User: The target is a bacterial phage tail assembly protein, possibly just one domain of it: MIEIDGKNYELKYNLKRVEMIENATGTPVMAEISKNNAMLSLTALKTYFAYGLKEEGADAFVPTKTGLAMAEALIQNEGYLKVSGEVLEALERDCPFFFREG
The starting design is an antibody Fv: VH: QVQLKQSGPGLVAPSQSLSITCTVSGFSLTIYFISWVRQPPGKGLEWLGVILPDGFAQYNSALKSRLTISKDNSKSQVFLKMNSLQSEDTARYYCASLGFYLGYKSYWGQGTSVTVSA VL: DVLMTQSPLSLPVSLGDQASISCRSSQSLGRSELRSFLEWYLQKPGQSPKLLIYKVSNLFSGVPNRFSGSGSGTDFTLKISRVEAEDLGVYYCFQLFKDLFTFGGGTKLEIK

The two are predicted to dock like this:
């Protein structure tokens, strides 16, 4: 769970949101996860975050422009590793088929 | 099974450099990251730095001018180099896979005792 | 840089006592944006440290449920409901903030 300005957000992924990420970045998500432990570029990390962001309990995802701005602010305030860790944890939970066993 | 095995000298002259090698088996350095941690005799743990899967390193800010962490993925080896050692650098030095990145990890090398004496 | 202050430095107990160990950071560890990254480690004499708790309150695999963690912002606590002999050693908190990791100074849990 992510709290920003008194509101609670969460990262959620499904195949549709993953396809939108792949279209936006031009690179398959599976390829990124299997290479360099998913060490995403800053642009890619912000994109992955933005397309997964929704307000807790809401049906709709946060608008992309807003999500990108929030990702940038969180990276600056919390650091790259924390934001990357949240994205990867949510992807592993929601899309476990991208992650290899062993 | 995951193993971190360390090698390097145990006795170092003042103002000289320390070099320790951590050889990793059971996981890939292109996937997981390795930290270096030291512990002076009878004292607490001090994180020295980390090397990430893509080869970038982050360092303890107080020590970064003297530290270099690097790796050779093909040999599954991570290297710690520390320059200008003094008596307060006497410690047991560990390599460890720590933290939350792609699951929570706590794998530690056996440690290398380093004594800085004339 | 974030400073992690543990208290007490030494905690003498009798077996079966409840124990409480505190860790305070000089800056908030994600109070309003992300979950706090805060781990607890136990180092027994002559051994490498072992992970007990991650993300403030989650028990690592194989850790007994007599251990619990709590806290937010700058203040974090590890509790042991009934201390056993195997719990003796030095406890360290460990954190990540702005891509830098820091251990606390340690708290020695020892028999009275």
């Amino acid at each position: 769970m992510i709290e920003i300005d008194g509101k609670n957000y969460e990262l959620k992924y499904n195949l549709k949101r993953v396809e939108m990420i792949e279209n936006a970045t031009g690179t398959p998500v599976m390829a990124e996860i299997s290479k360099n432990n998913a060490m995403l570029s800053l642009t890619a990390l912000k994109t992955y975050f933005a397309y997964g962001l929704k307000e807790e309990g809401a049906d709709a995802f946060v608008p992309t422009k807003t999500g990108l701005a929030m990702a940038e602010a969180l990276i600056q305030n919390e650091g790259y590793l924390k934001v990357s860790g949240e994205v990867l944890e949510a992807l592993e939970r929601d899309c476990p088929f991208f992650f290899r066993e062993g | 099974q995951v193993q971190l095995k360390q090698s390097g000298p145990g006795l170092v002259a003042p103002s000289q450099s320390l070099s320790i090698t951590c050889t990793v088996s059971g996981f890939s350095l292109t996937i997981y990251f390795i930290s270096w941690v030291r512990q002076p005799p009878g004292k607490g743990l001090e994180w020295l730095g980390v090397i990430l899967p893509d080869g970038f390193a982050q360092y303890n800010s107080a020590l970064k001018s003297r530290l270099t962490i690097s790796k050779d993925n093909s040999k599954s080896q991570v290297f710690l180099k520390m320059n200008s050692l003094q008596s307060e650098d006497t410690a047991r030095y560990y390599c460890a896979s720590l933290g939350f990145y792609l699951g929570y990890k706590s794998y530690w090398g056996q440690g290398t005792s380093v004594t800085v004496s004339a | 840089d974030v400073l992690m202050t543990q208290s007490p430095l030494s905690l003498p107990v009798s077996l079966g006592d409840q124990a409480s160990i505190s860790c305070r950071s000089s800056q908030s560890l994600g109070r309003s944006e992300l979950r706090s990254f805060l781990e607890w480690y136990l180092q027994k004499p002559g051994q490498s440290p072992k992970l007990l708790i991650y993300k403030v309150s989650n028990l690592f695999s194989g850790v007994p449920n007599r251990f619990s963690g709590s806290g937010s912002g700058t203040d974090f606590t590890l509790k042991i409901s009934r201390v056993e002999a195997e719990d003796l050693g030095v406890y360290y908190c460990f954190q990540l903030f702005k891509d830098l990791f820091t251990f606390g100074g340690g708290t020695k849990l020892e028999i009275k």
How does it sit?

Expert: All structures and outcomes here are computed predictions, with nothing measured experimentally. Numbering is sequential along each chain, and residues without a VH or VL label belong to the target.

VL loops cover the helical stretch around Glu78, Leu81 and Lys82 and reach the strand at Glu3. VL Arg35 and VL Lys55 form salt bridges to Glu86, the latter also to Glu89. VH loops touch Asn36, Asn37, Met39 and the helix from Leu81 to Leu88.

User: How does a candidate with VH T30R, VL L34F and VL F101W fare? VH Thr30 makes a backbone hydrogen bond with Asn37, VL Leu34 nestles among Ile2, Leu74, Glu78, Lys82, Val83 and Glu86, and VL Phe101 touches Leu81.

Expert: It ranks far lower than the start and has no reliable pose. Larger side chains may crowd the interface, but no mutation can be singled out.

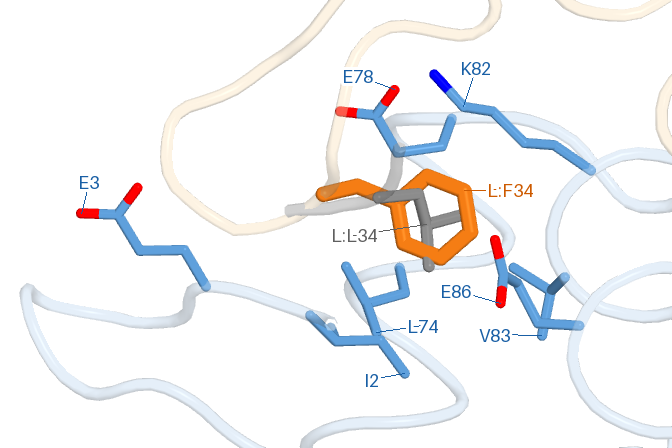
VL L34F near Ile2, Leu74 and Val83, with the old side chain gray, the new one orange and target residues blue. Only one of the repeated predictions is pictured each time, with dashes for its possible hydrogen bonds; the description keeps to bonds found in a majority of the models.

User: What about VL F37N? That phenylalanine only grazes Lys82.

Expert: Predicted binding is reduced, and the placement becomes uncertain. So light a contact explains little; perhaps the ring supports its own loop.

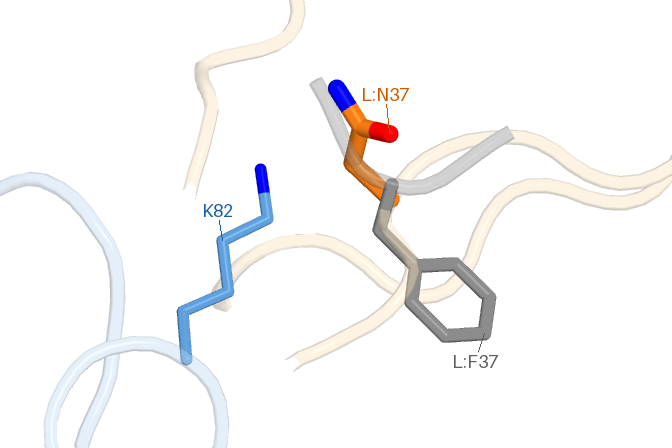
VL F37N near Lys82, with the variant overlaid on the earlier pose.

User: And VH I31Q, VL L34Y and VL D99M? VH Ile31 touches Asn37, VL Leu34 fills its pocket, and VL Asp99 hydrogen-bonds to the backbone of Tyr80 and Leu81.

Expert: The trio is predicted to destabilize the complex greatly, and no dependable pose emerges. Methionine cannot replace aspartate's hydrogen bonds, and tyrosine may overfill the pocket, though their effects are not separated.

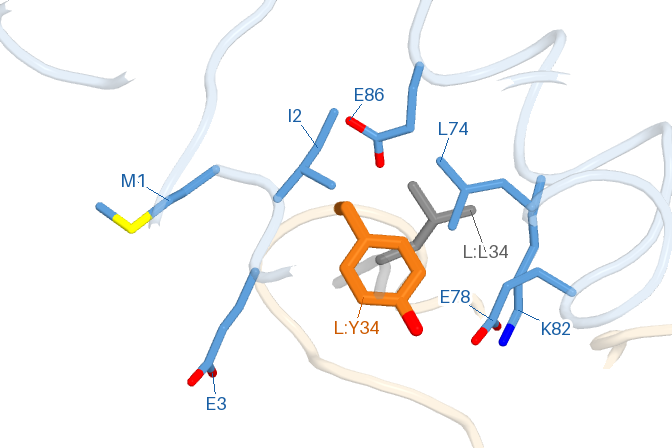
VL L34Y near Ile2, Leu74 and Lys82, with the variant overlaid on the earlier pose.

User: What does VL F101Y do alone, where phenylalanine rests on Leu81?

Expert: It ranks lower, without a trustworthy pose. The added hydroxyl may be poorly accommodated in nonpolar surroundings.

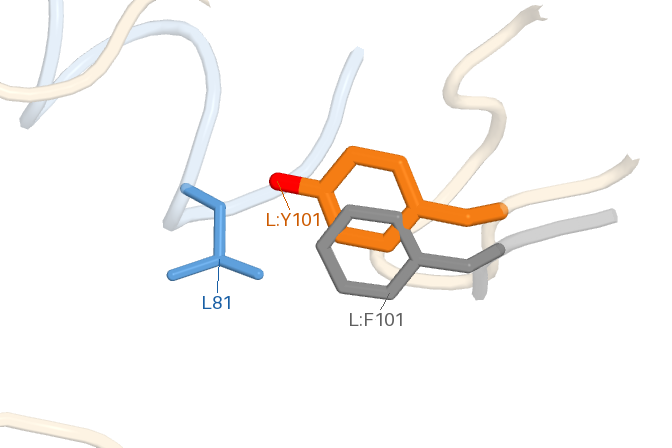
VL F101Y beside Leu81.

User: How about VH Q58F, VH G103H and VL S32I? Neither VH residue has a lasting target contact, and the serine brushes Glu3 and Ile4.

Expert: Predicted binding is improved, making this the running best. VH Phe58 packs on Leu81, VL Ile32 lies against Leu74, Glu78, Lys82, Val83 and Glu86, and VH His103 just reaches Asn37. Covering more nonpolar surface probably helps, though the credit belongs to the set.

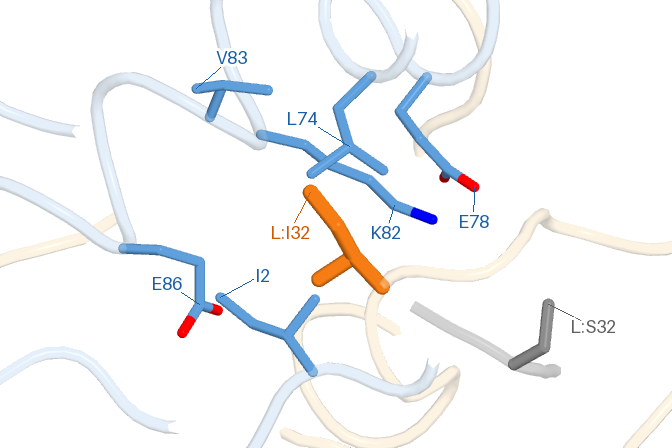
VL S32I near Leu74, Lys82 and Val83, with the old binder overlaid on the new pose.

User: On that design, what follows from VH Y101I? The tyrosine lies on Gly85.

Expert: Predicted binding is essentially unchanged, so the tyrosine stays. Isoleucine touches Gly85 and Leu88, suggesting that either side chain can cover this patch here.

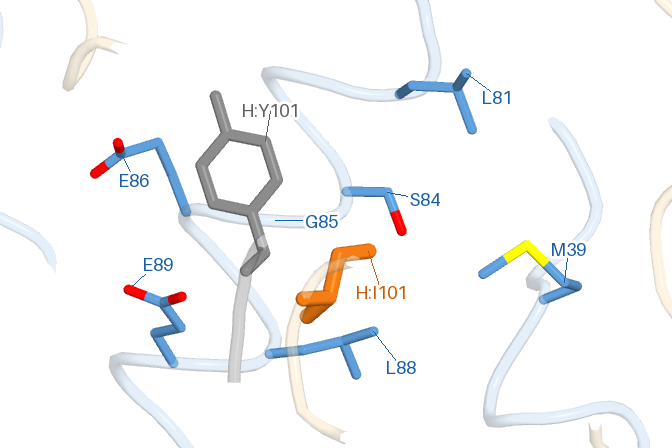
VH Y101I near Gly85 and Leu88.

User: And VL G30Y with VL F101I? The glycine skims Glu78, and the phenylalanine touches Leu81.

Expert: This candidate ranks far below the running best. Neither new side chain keeps a steady target contact, and VL Ile32 loses Glu78, although VH His103 gains a hydrogen bond to Glu92. Losing either glycine's flexibility or the phenyl ring could be responsible.

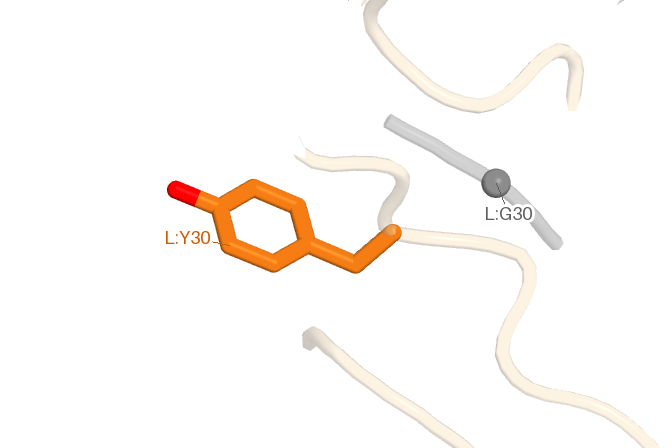
VL G30Y, with the old binder overlaid on the new pose and no target residue close enough to draw.

User: What of VH P53L with VL I32R? The proline touches Asn36 and Met39, and the isoleucine lies against Leu74, Val83 and their neighbors.

Expert: The pair is predicted to destabilize the complex. VH Leu53 trades Asn36 for Asn37, while VL Arg32 leaves its patch and only brushes Ile2 and Glu3. Lost hydrophobic packing is a plausible cause.

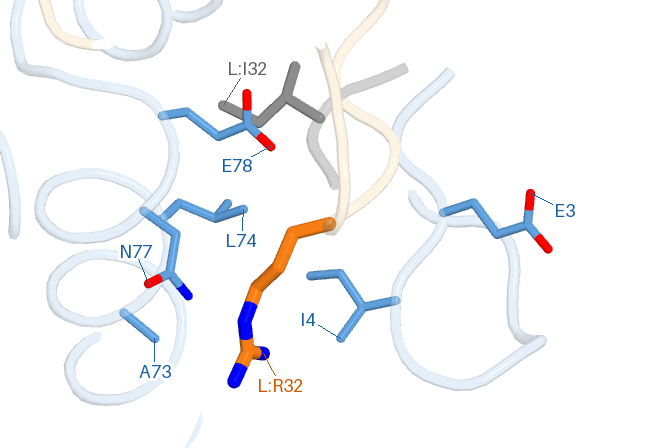
VL I32R near Glu3, Ile4 and Leu74, with the old binder overlaid on the new pose.

User: Suppose the mutations are VH P53T and VL S36P. The proline touches Asn36 and Met39, and the serine hardly reaches Glu86.

Expert: This ranks higher and becomes the running best. VH Thr53 hydrogen-bonds to the Asn36 backbone, which proline cannot do. VL Pro36 only grazes Lys82 but may stiffen its loop, where VL Leu34 regains Leu74 and Glu78. Either mutation could contribute.

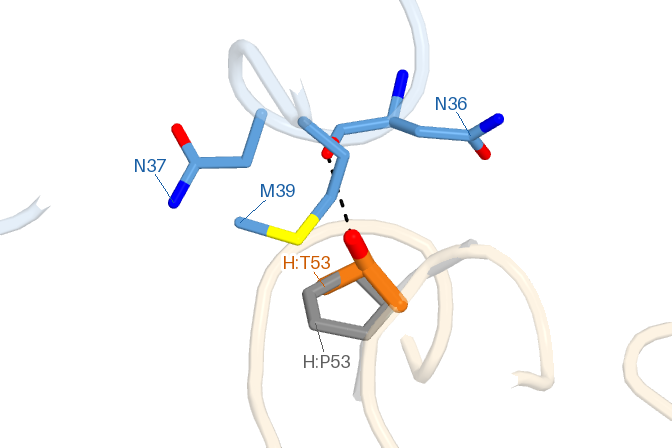
VH P53T near Asn36, Asn37 and Met39.

User: What happens with VH T53D, replacing the threonine bonded to Asn36?

Expert: Predicted binding is reduced. The aspartate touches Met39 instead, the hydrogen bond disappears, and VH Asp54 also loses Asn36. A charged carboxylate probably substitutes poorly for threonine's hydrogen-donating hydroxyl.

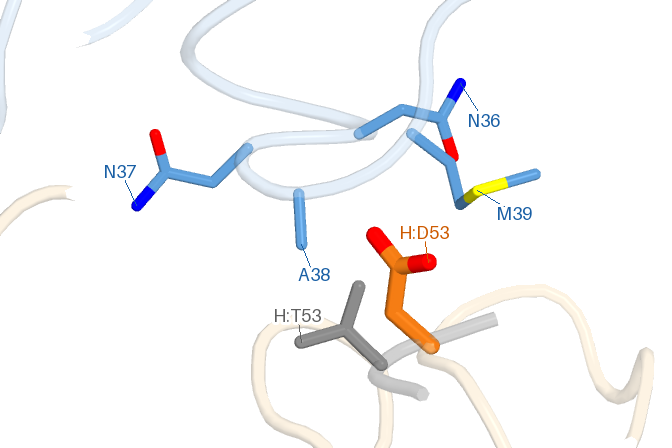
VH T53D near Asn36 and Met39.

User: And VH D54N, VH L102T and VL L100I? The aspartate touches Asn36 and Met39, VH Leu102 touches Leu88, Glu92 and Phe99, and VL Leu100 has no consistent target contact.

Expert: Together they are predicted to stabilize the complex, and they join the running best. VH Asn54 keeps the same partners, VH Thr102 exchanges Phe99 for Glu89, and VL Ile100 stays clear. The contacts offer little explanation, though shedding a negative charge may suit this glutamate-rich target.

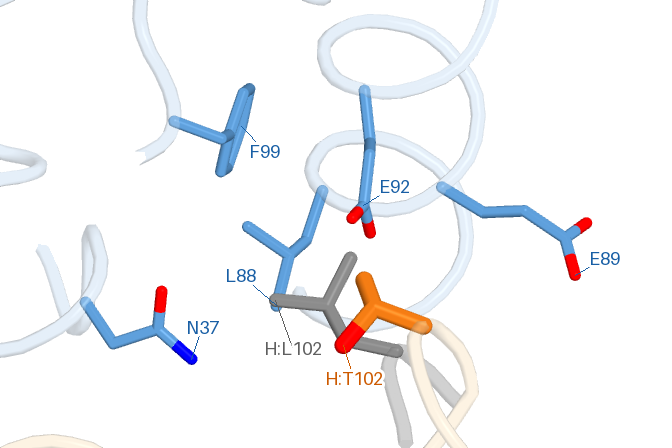
VH L102T near Leu88, Glu89, Glu92 and Phe99.

User: How does VH Y101I fare in this background, where the tyrosine covers Gly85 and Glu86?

Expert: Here it ranks lower. Isoleucine again touches Gly85 and Leu88, but now gives up Glu86. That may be why a previously neutral mutation carries a cost.

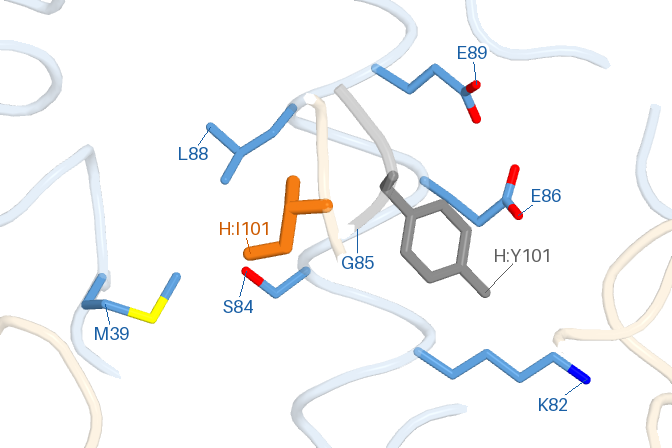
VH Y101I near Gly85, Glu86 and Leu88.

User: What about VH L52F, VL L34I and VL L96E? VH Leu52 touches Leu81, VL Leu34 sits among Ile2, Leu74 and Val83, and VL Leu96 lies on Leu81 and Lys82.

Expert: Predicted binding is sharply reduced. VH Phe52 reaches Met39 and Leu81 while VH Phe33 loses both, suggesting displacement. VL Ile34 loses Ile2, and VL Glu96 puts a charge against nonpolar Leu81. Any of these could matter.

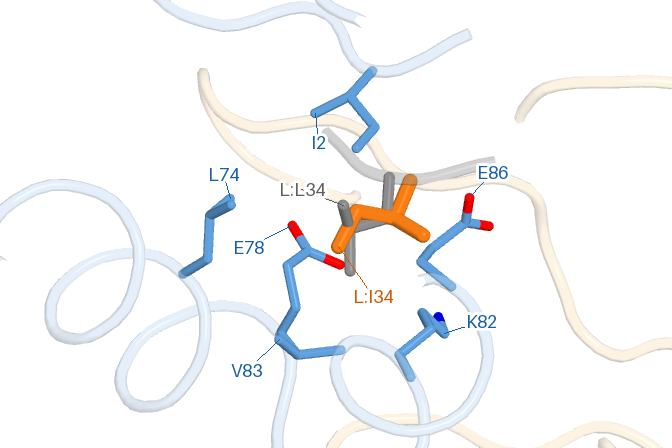
VL L34I near Ile2, Leu74 and Val83.

User: And VL E33R alone? The glutamate pairs with Glu3 through their backbones.

Expert: It is predicted to stabilize the complex and is carried forward. Arginine keeps the backbone bond and adds packing and a salt bridge with Glu3. VL Arg31 also gains a backbone bond and a salt bridge with Asp5. The charge reversal likely suits this acidic edge.

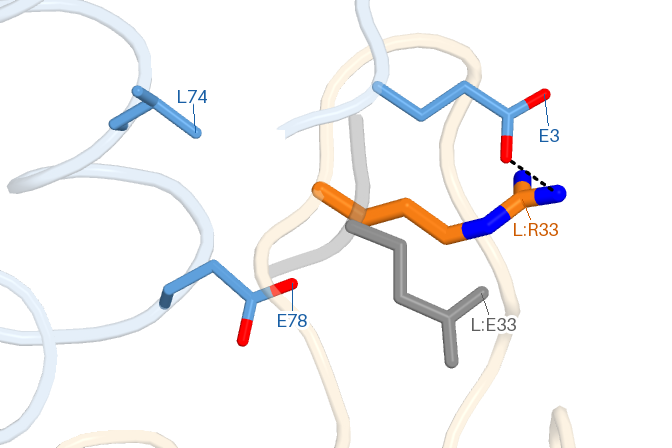
VL E33R near Glu3, Leu74 and Glu78.

User: How do VH T53Y, VH T102L and VL F37E do? VH Thr53 bonds to Asn36, VH Thr102 touches Leu88, Glu89 and Glu92, and the phenylalanine grazes Lys82.

Expert: The candidate ranks lower than the running best. VH Tyr53 bonds to the Asn37 backbone instead, VH Ile31 loses its bond there, and VH Phe33 loses Met39 and Leu81. The other mutations keep their partners. Tyrosine's bulk may disturb the fit, but its effect is not isolated.

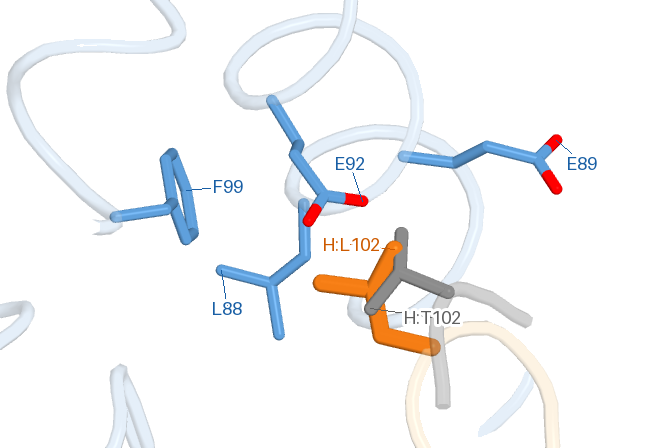
VH T102L near Leu88, Glu89 and Glu92.

User: Which design is best overall, and what does this target want?

Expert: The best carries VH P53T, D54N, Q58F, L102T and G103H with VL S32I, E33R, S36P and L100I. It ranks far higher than the start, with a confidently predicted interface: VH: QVQLKQSGPGLVAPSQSLSITCTVSGFSLTIYFISWVRQPPGKGLEWLGVILTNGFAFYNSALKSRLTISKDNSKSQVFLKMNSLQSEDTARYYCASLGFYTHYKSYWGQGTSVTVSA VL: DVLMTQSPLSLPVSLGDQASISCRSSQSLGRIRLRPFLEWYLQKPGQSPKLLIYKVSNLFSGVPNRFSGSGSGTDFTLKISRVEAEDLGVYYCFQLFKDIFTFGGGTKLEIK

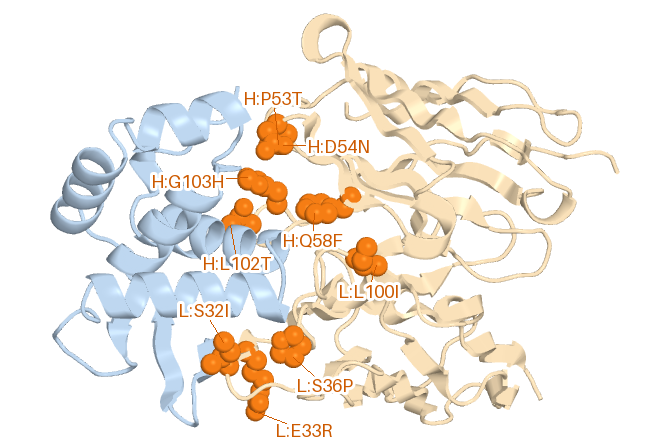
The final complex, with the target pale blue, the binder pale orange and side chains that differ from the start as orange spheres.

The predictions favor hydrophobic cover for Leu81, from VH Phe33, VH Leu52, VH Phe58, VH Phe100 and VL Leu96, and aliphatic side chains near Leu74, from VL Ile32 and VL Leu34. They favor positive charge facing the target's acids: VL Arg31 at Asp5, VL Arg33 at Glu3, and VL Arg35 and VL Lys55 around Glu86 and Glu89. The favored design also has a small hydrogen-bond donor, VH Thr53, at Asn36, VL Asp99 holding the backbone of Tyr80 and Leu81, and the ring of VH Tyr101 along Gly85 and Glu86.

They disfavor aspartate at VH 53 and the replacements tried for VL Phe37 and VL Phe101, despite those residues' slight target contact. On weaker evidence from combined mutations, they also argue against replacing VL Leu34, adding bulk at VH 52 or VH 53, and placing charge at VL 32 or VL 96.